# Reading mutations in a minibinder against a cyanobacterial antitoxin

The binder covered a largely helical surface of an antitoxin from Cyanophyceae, where exposed nonpolar side chains lay among charged residues and connecting loops. All structures and effects described here came from computation, and none was measured experimentally.

Target sequence: MKIVTVTEAKEQVDELVNDTNDNHQPILLSGTKNNAILIAEEDWKSIQETLYLYSIPGMVDSIIEGGNTSIEDCLDETGIRAILNG

Starting binder, 69 residues: MSKEEAARAYEFVADVADELAEENPPISSWLRRMARMLREDAESLREKGKPEKPRLIPAAQNVVIILSQ

Co-folded model of the target and the binder:
């Protein structure tokens, strides 16, 4: 993880924002009392989406199970409609 | 299942995912990305016989079924 002091960050914040967006790596902002994380907005949203999916019972397990399922074992449009309407 | 039937199933799940995106704000971007990938796979299936990487239709089925309950 890249580490930058708050003093250094003040001088190069535009570059740091671009860096974390380009490589998707958080940057530790090291202060004298407290530390903070600079993270791309896109990456923050991805984390929140993942946490939300984990909050839905069975969701993550079903995604993993689906990833191990052959395309040939999938339902066609009619089969999917029947489940959704039933 | 014929290539056309499979492509229609991809597109149908994509349509449902887009509808569910309106109903599930915290994951709406995720659902719309899933819909886009499914439509790309449907196009690839019609042109090449199968997606270059089989990745989504079974998982995507499960997602839309769970969220529709």
């Amino acid at each position: 993880m890249k580490i930058v002091t708050v003093t250094e960050a003040k001088e190069q914040v535009d570059e740091l924002v671009n860096d974390t967006n380009d490589n998707h790596q958080p940057i530790l902002l090291s202060g004298t009392k407290n530390n903070a994380i600079l993270i791309a907005e896109e990456d923050w949203k991805s984390i929140q989406e993942t946490l939300y999916l984990y909050s839905i019972p069975g969701m993550v397990d079903s995604i993993i199970e689906g990833g191990n399922t052959s395309i040939e074992d999938c339902l066609d449009e009619t089969g999917i409609r029947a489940i959704l309407n039933g | 299942m014929s290539k056309e039937e499979a492509a229609r199933a991809y597109e149908f799940v994509a349509d449902v995912a887009d509808e569910l995106a309106e109903e599930n704000p915290p994951i709406s971007s995720w659902l719309r990305r899933m819909a886009r990938m499914l439509r790309e796979d449907a196009e690839s299936l019609r042109e090449k016989g199968k997606p270059e990487k089989p990745r989504l239709i079974p998982a995507a089925q499960n997602v839309v079924i769970i969220l529709s309950q």

At the start, the binder's first helix lay against the target from D76 to L84. Its next loop and second helix met target E49, Y52 and L53, while its third helix spanned target M59 to I83. Each variant was built on the best design so far, and mutations always refer to the binder.

## Q61R/I66W

The pair Q61R/I66W was predicted to weaken binding. In the third helix, Q61 had hydrogen-bonded to the target's L75 backbone, and I66 had rested on target M59. The variant could not be placed reliably, so neither larger side chain could be singled out.

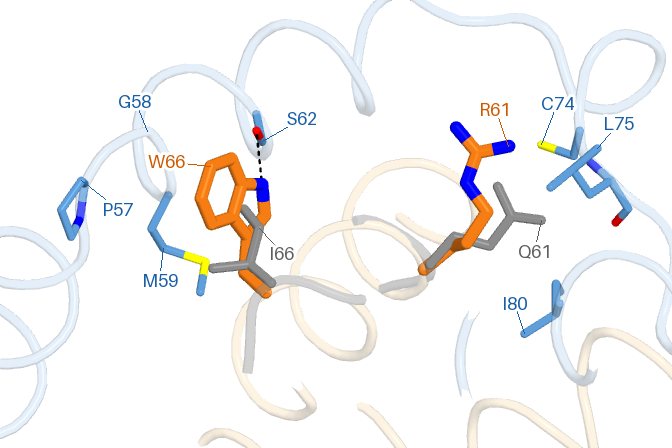
Q61R/I66W near target M59, L75 and I80, with old side chains gray, new ones orange and target residues blue. Dashes in these pictures mark polar contacts in a single prediction; the text goes by what most predictions agree on, which may be fewer bonds.

## V16M/W30K

Predicted binding weakened sharply with V16M/W30K. Binder V16 had touched target L84, while W30 had covered target E49, L53 and I63. No dependable complex emerged, but a flexible, charged lysine is plausibly a poor substitute for that broad ring.

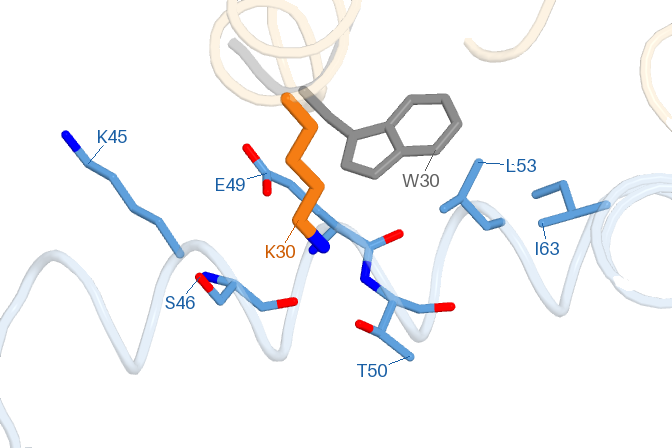
W30K overlaid on the earlier design's pose, beside target E49, L53 and I63.

## V63S

V63S weakened modelled binding. This third-helix valine had nestled against target M59 and I63. Serine's contacts were uncertain, though a small polar group would probably cover those oily side chains less well.

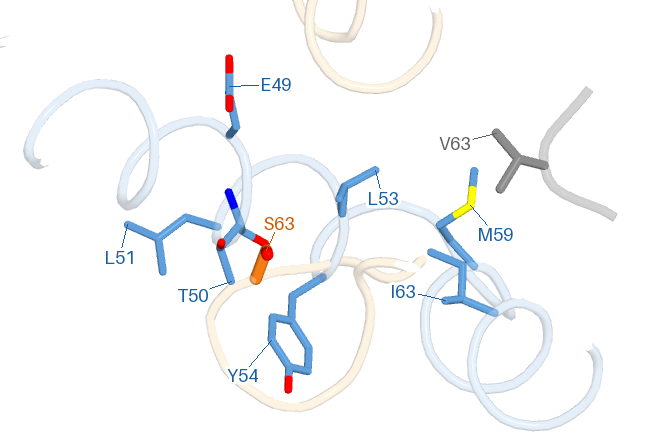
V63S superimposed on the earlier pose, near target M59 and I63.

## F12Y/P26S

Together, F12Y/P26S were expected to weaken binding. First-helix F12 had lain against target E77, I80, R81 and L84, and loop residue P26 against target Y52. Both mutations added a hydroxyl at a packing site, but without a trustworthy structure the cause stayed open.

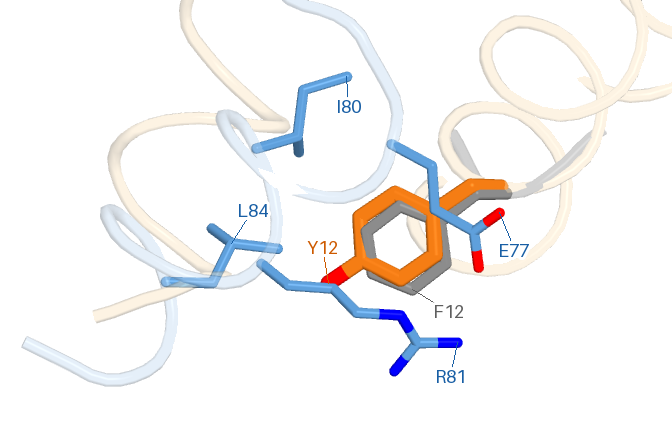
F12Y overlaid on the earlier pose, among target E77, I80, R81 and L84.

## V16I

V16I left predicted binding essentially unchanged. Valine had packed against target L84, whereas isoleucine only grazed target I80 and L84. Binder W30 gained a backbone hydrogen bond with target E49, while binder F12 lost contact with L84, perhaps an even trade. The mutation was not kept.

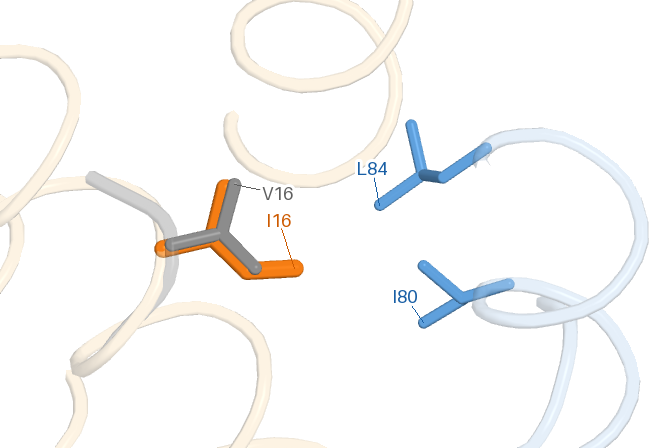
V16I beside target I80 and L84.

## F12W

Computed binding weakened with F12W. The model gave no reliable placement for tryptophan, whose larger ring may have fitted poorly where phenylalanine had sat between target E77 and L84.

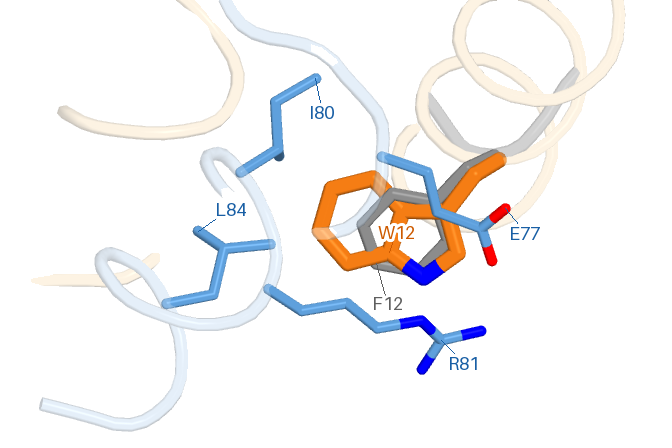
F12W laid onto the earlier pose, with target E77, I80, R81 and L84.

## I57L

I57L was predicted to strengthen binding and became the best design so far. This third-helix position switched partners from target I71 to C74. Binder R55 also reached target G67, and W30 gained a backbone hydrogen bond with target E49. Leucine branches farther from the backbone than isoleucine, which may have let the helix settle more comfortably.

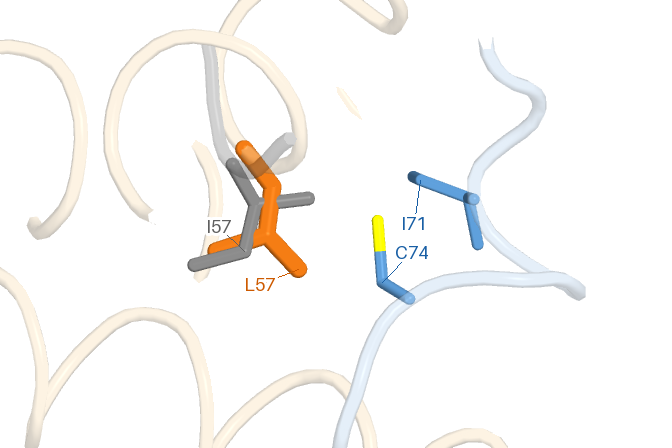
I57L near target I71 and C74.

## Q61Y

Added to I57L, Q61Y weakened predicted binding. Tyrosine still touched target L75 and I80 but gave up glutamine's contact with C74 and its hydrogen bond to the L75 backbone. Binder A9 also parted from target D76. The ring apparently could not compensate for a well-placed amide.

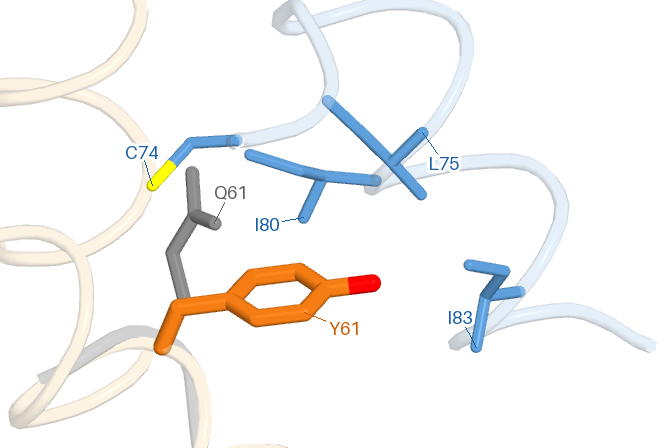
Q61Y beside target C74, L75 and I80.

## L57F/P58G

Modelled binding strengthened greatly with L57F/P58G, and both mutations were carried forward. Phenylalanine kept leucine's contact with target C74. Proline had pressed against target G66, T69 and C74, whereas glycine merely brushed G66, G67 and C74. Binder A59 lost contact with target G66, and binder W30 lost its backbone hydrogen bond.

These contacts did not explain the gain. Glycine may have relieved crowding, but the two mutations' contributions could not be separated.

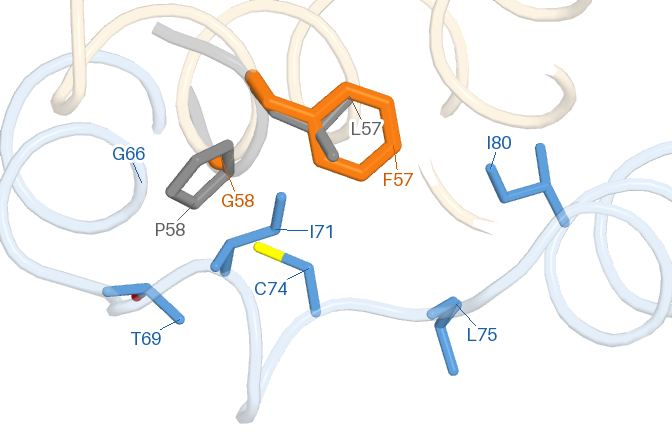
L57F/P58G near target G66, T69 and C74.

## A59Y/V64Y

A59Y/V64Y was predicted to weaken binding severely. Binder A59 had touched target I63, and V64 had only skimmed target L84. No convincing arrangement was found, possibly because two tyrosines overcrowded the third helix's interface.

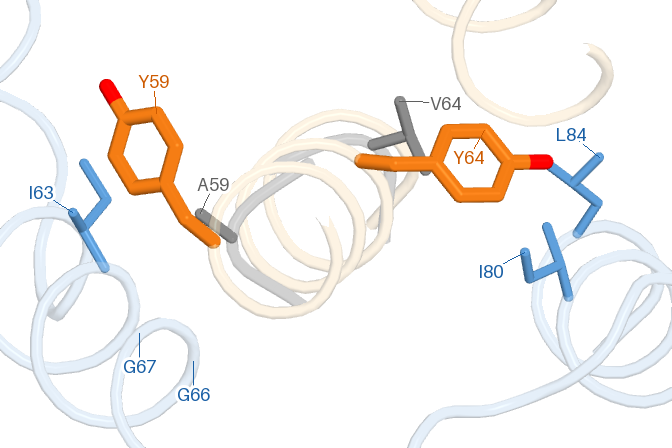
A59Y/V64Y with target I63, G66 and L84.

## F12R

With F12R, computed binding became much weaker. Arginine held no lasting contact where phenylalanine had met target E77, I80, R81 and L84, and binder M1 and A9 both left target D76. Binder F57 gained target I71 and A59 formed a backbone hydrogen bond with target G66, evidently too little in return. Alongside the tyrosine and tryptophan variants, this suggested a site suited to phenylalanine's size and nonpolar ring.

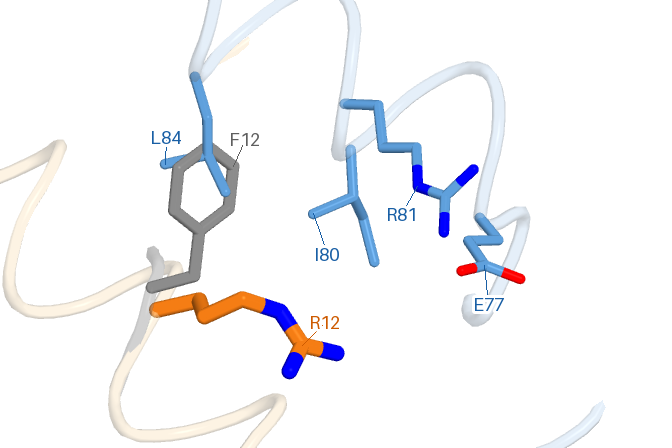
F12R among target E77, I80, R81 and L84.

## G58A

G58A greatly weakened predicted binding. Alanine packed against target G66 and T69, where glycine had made at most glancing contact, and binder A59 regained G66. More contact was thus no guarantee of a better design. Even a methyl group may have held the helix away from its preferred position.

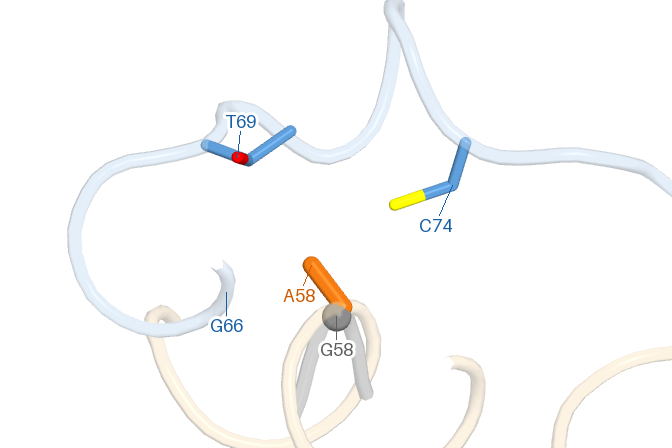
G58A beside target G66, T69 and C74.

## A59L/I65R

The combination A59L/I65R was computed to weaken binding. Leucine retained target I63 and added a backbone hydrogen bond with target G66, while arginine retained target I83. Binder A9 and V13 newly reached target E77 and I80, respectively. The contacts offered no clear explanation, although placing a charge beside nonpolar I83 could have been costly.

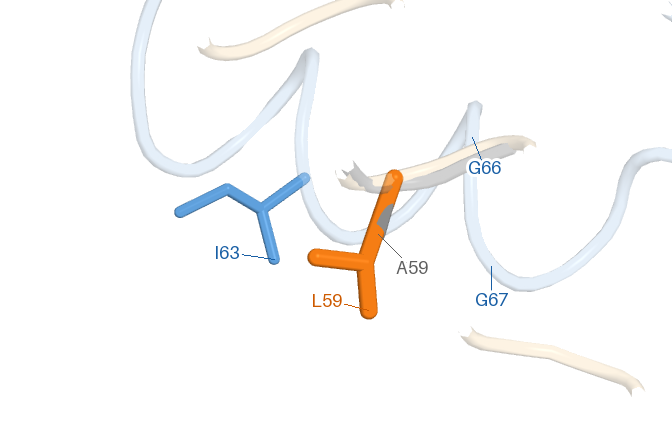
A59L near target I63, G66 and G67.

## G58Y/N62L

Expected binding weakened markedly with G58Y/N62L. The variant's placement was unresolved, but leucine cannot supply the side-chain hydrogen bond that asparagine could offer the target's S62 backbone. Tyrosine also added bulk where even alanine had fared badly.

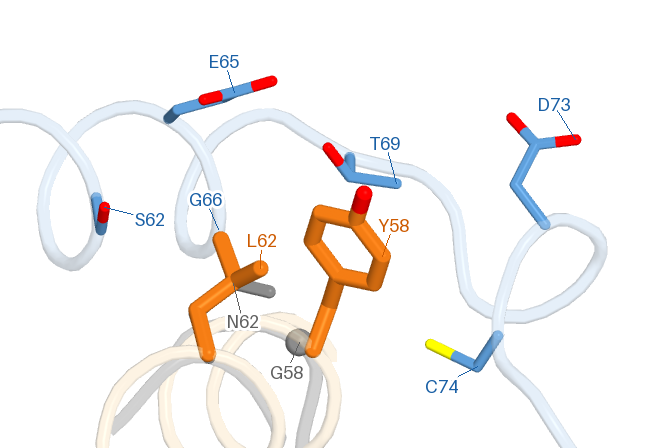
G58Y/N62L with target S62, G66 and T69.

## G58Q/A59I

G58Q/A59I weakened modelled binding substantially. Glutamine lay against target G66, T69 and C74, and isoleucine extended alanine's contact with target I63 to G66 and G67. As with G58A, filling this space may have prevented a close approach, though either mutation could have contributed.

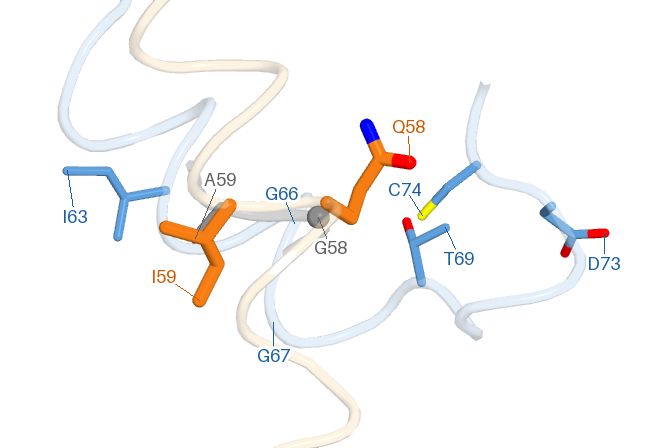
G58Q/A59I near target I63, G66, G67 and C74.

## P26F/Q61K

P26F/Q61K was predicted to weaken binding considerably. Phenylalanine kept proline's partner, target Y52. Lysine retained target C74 and I80 but lost L75, including the backbone hydrogen bond, echoing Q61Y. Elsewhere, binder W30 lost target I63 and gained a backbone hydrogen bond with E49, while binder F57 reached target I80. The missing bond to L75 was one plausible cause.

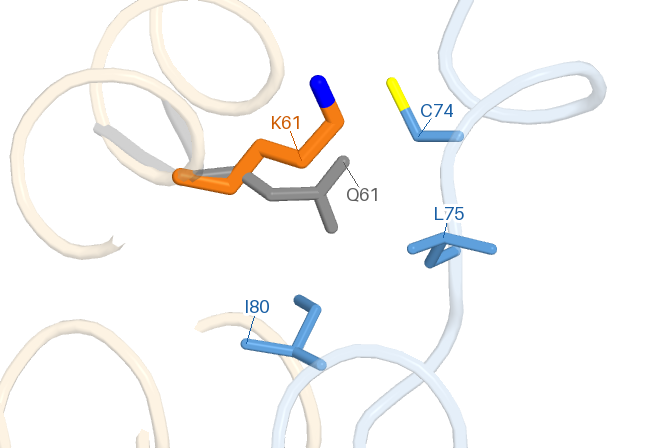
Q61K beside target C74, L75 and I80.

## F57L/Q61Y

Predicted binding was far weaker with F57L/Q61Y. Leucine still touched target C74, and binder W30 regained its backbone hydrogen bond with target E49, but tyrosine again lost target C74 and the bond to L75. Q61Y alone had cost less, hinting that F57 mattered, although that comparison involved a different residue at position 58.

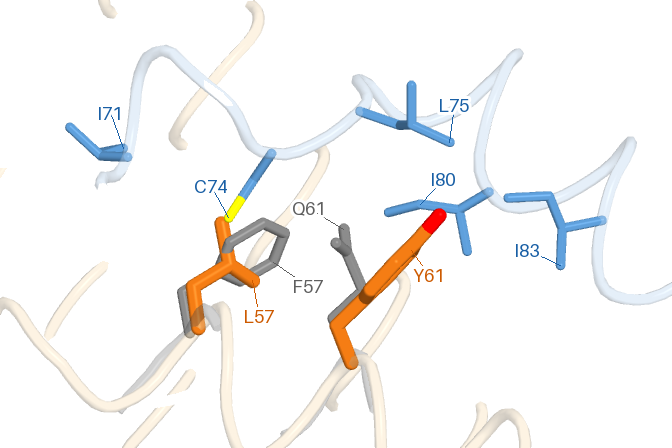
F57L/Q61Y near target C74, L75 and I80.

## The final design

The best design overall differed from the start by I57F/P58G. It was predicted to bind much more strongly, and its interface was modelled with confidence.

Final sequence: MSKEEAARAYEFVADVADELAEENPPISSWLRRMARMLREDAESLREKGKPEKPRLFGAAQNVVIILSQ

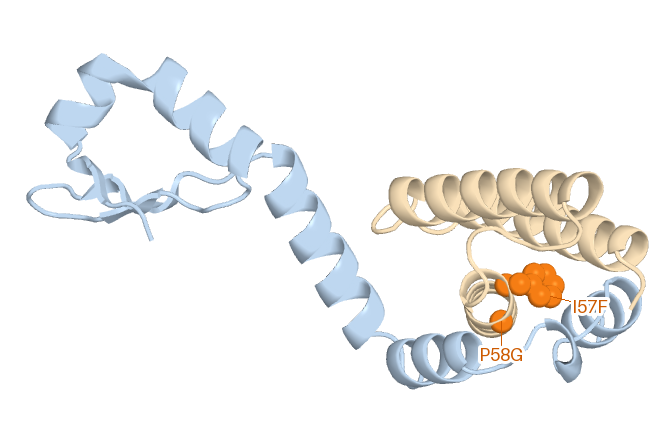
The final complex, with the target pale blue, the binder pale orange and the I57F/P58G changes as orange spheres.

## What this target wants from a binder

The predictions favored nonpolar coverage along the target's helices: binder F12 against target I80 and L84, W30 against target L53 and I63, and V63 against target M59 and I63. Single mutations supported F12 and V63, whereas W30 changed only in a pair. Position 16 accepted valine or isoleucine.

In the binder's third helix, they favored phenylalanine at 57 beside target C74, glycine at 58 facing target G66, and glutamine at 61 bonding to the target's L75 backbone. Paired mutations gave less certain support for a small A59, a hydrogen-bonding N62 and a nonpolar I65.

They disfavored replacing the binder's G58 with anything larger, putting a charge or a bigger ring at 12, making 63 small and polar, and trading Q61's hydrogen bond for bulk or charge.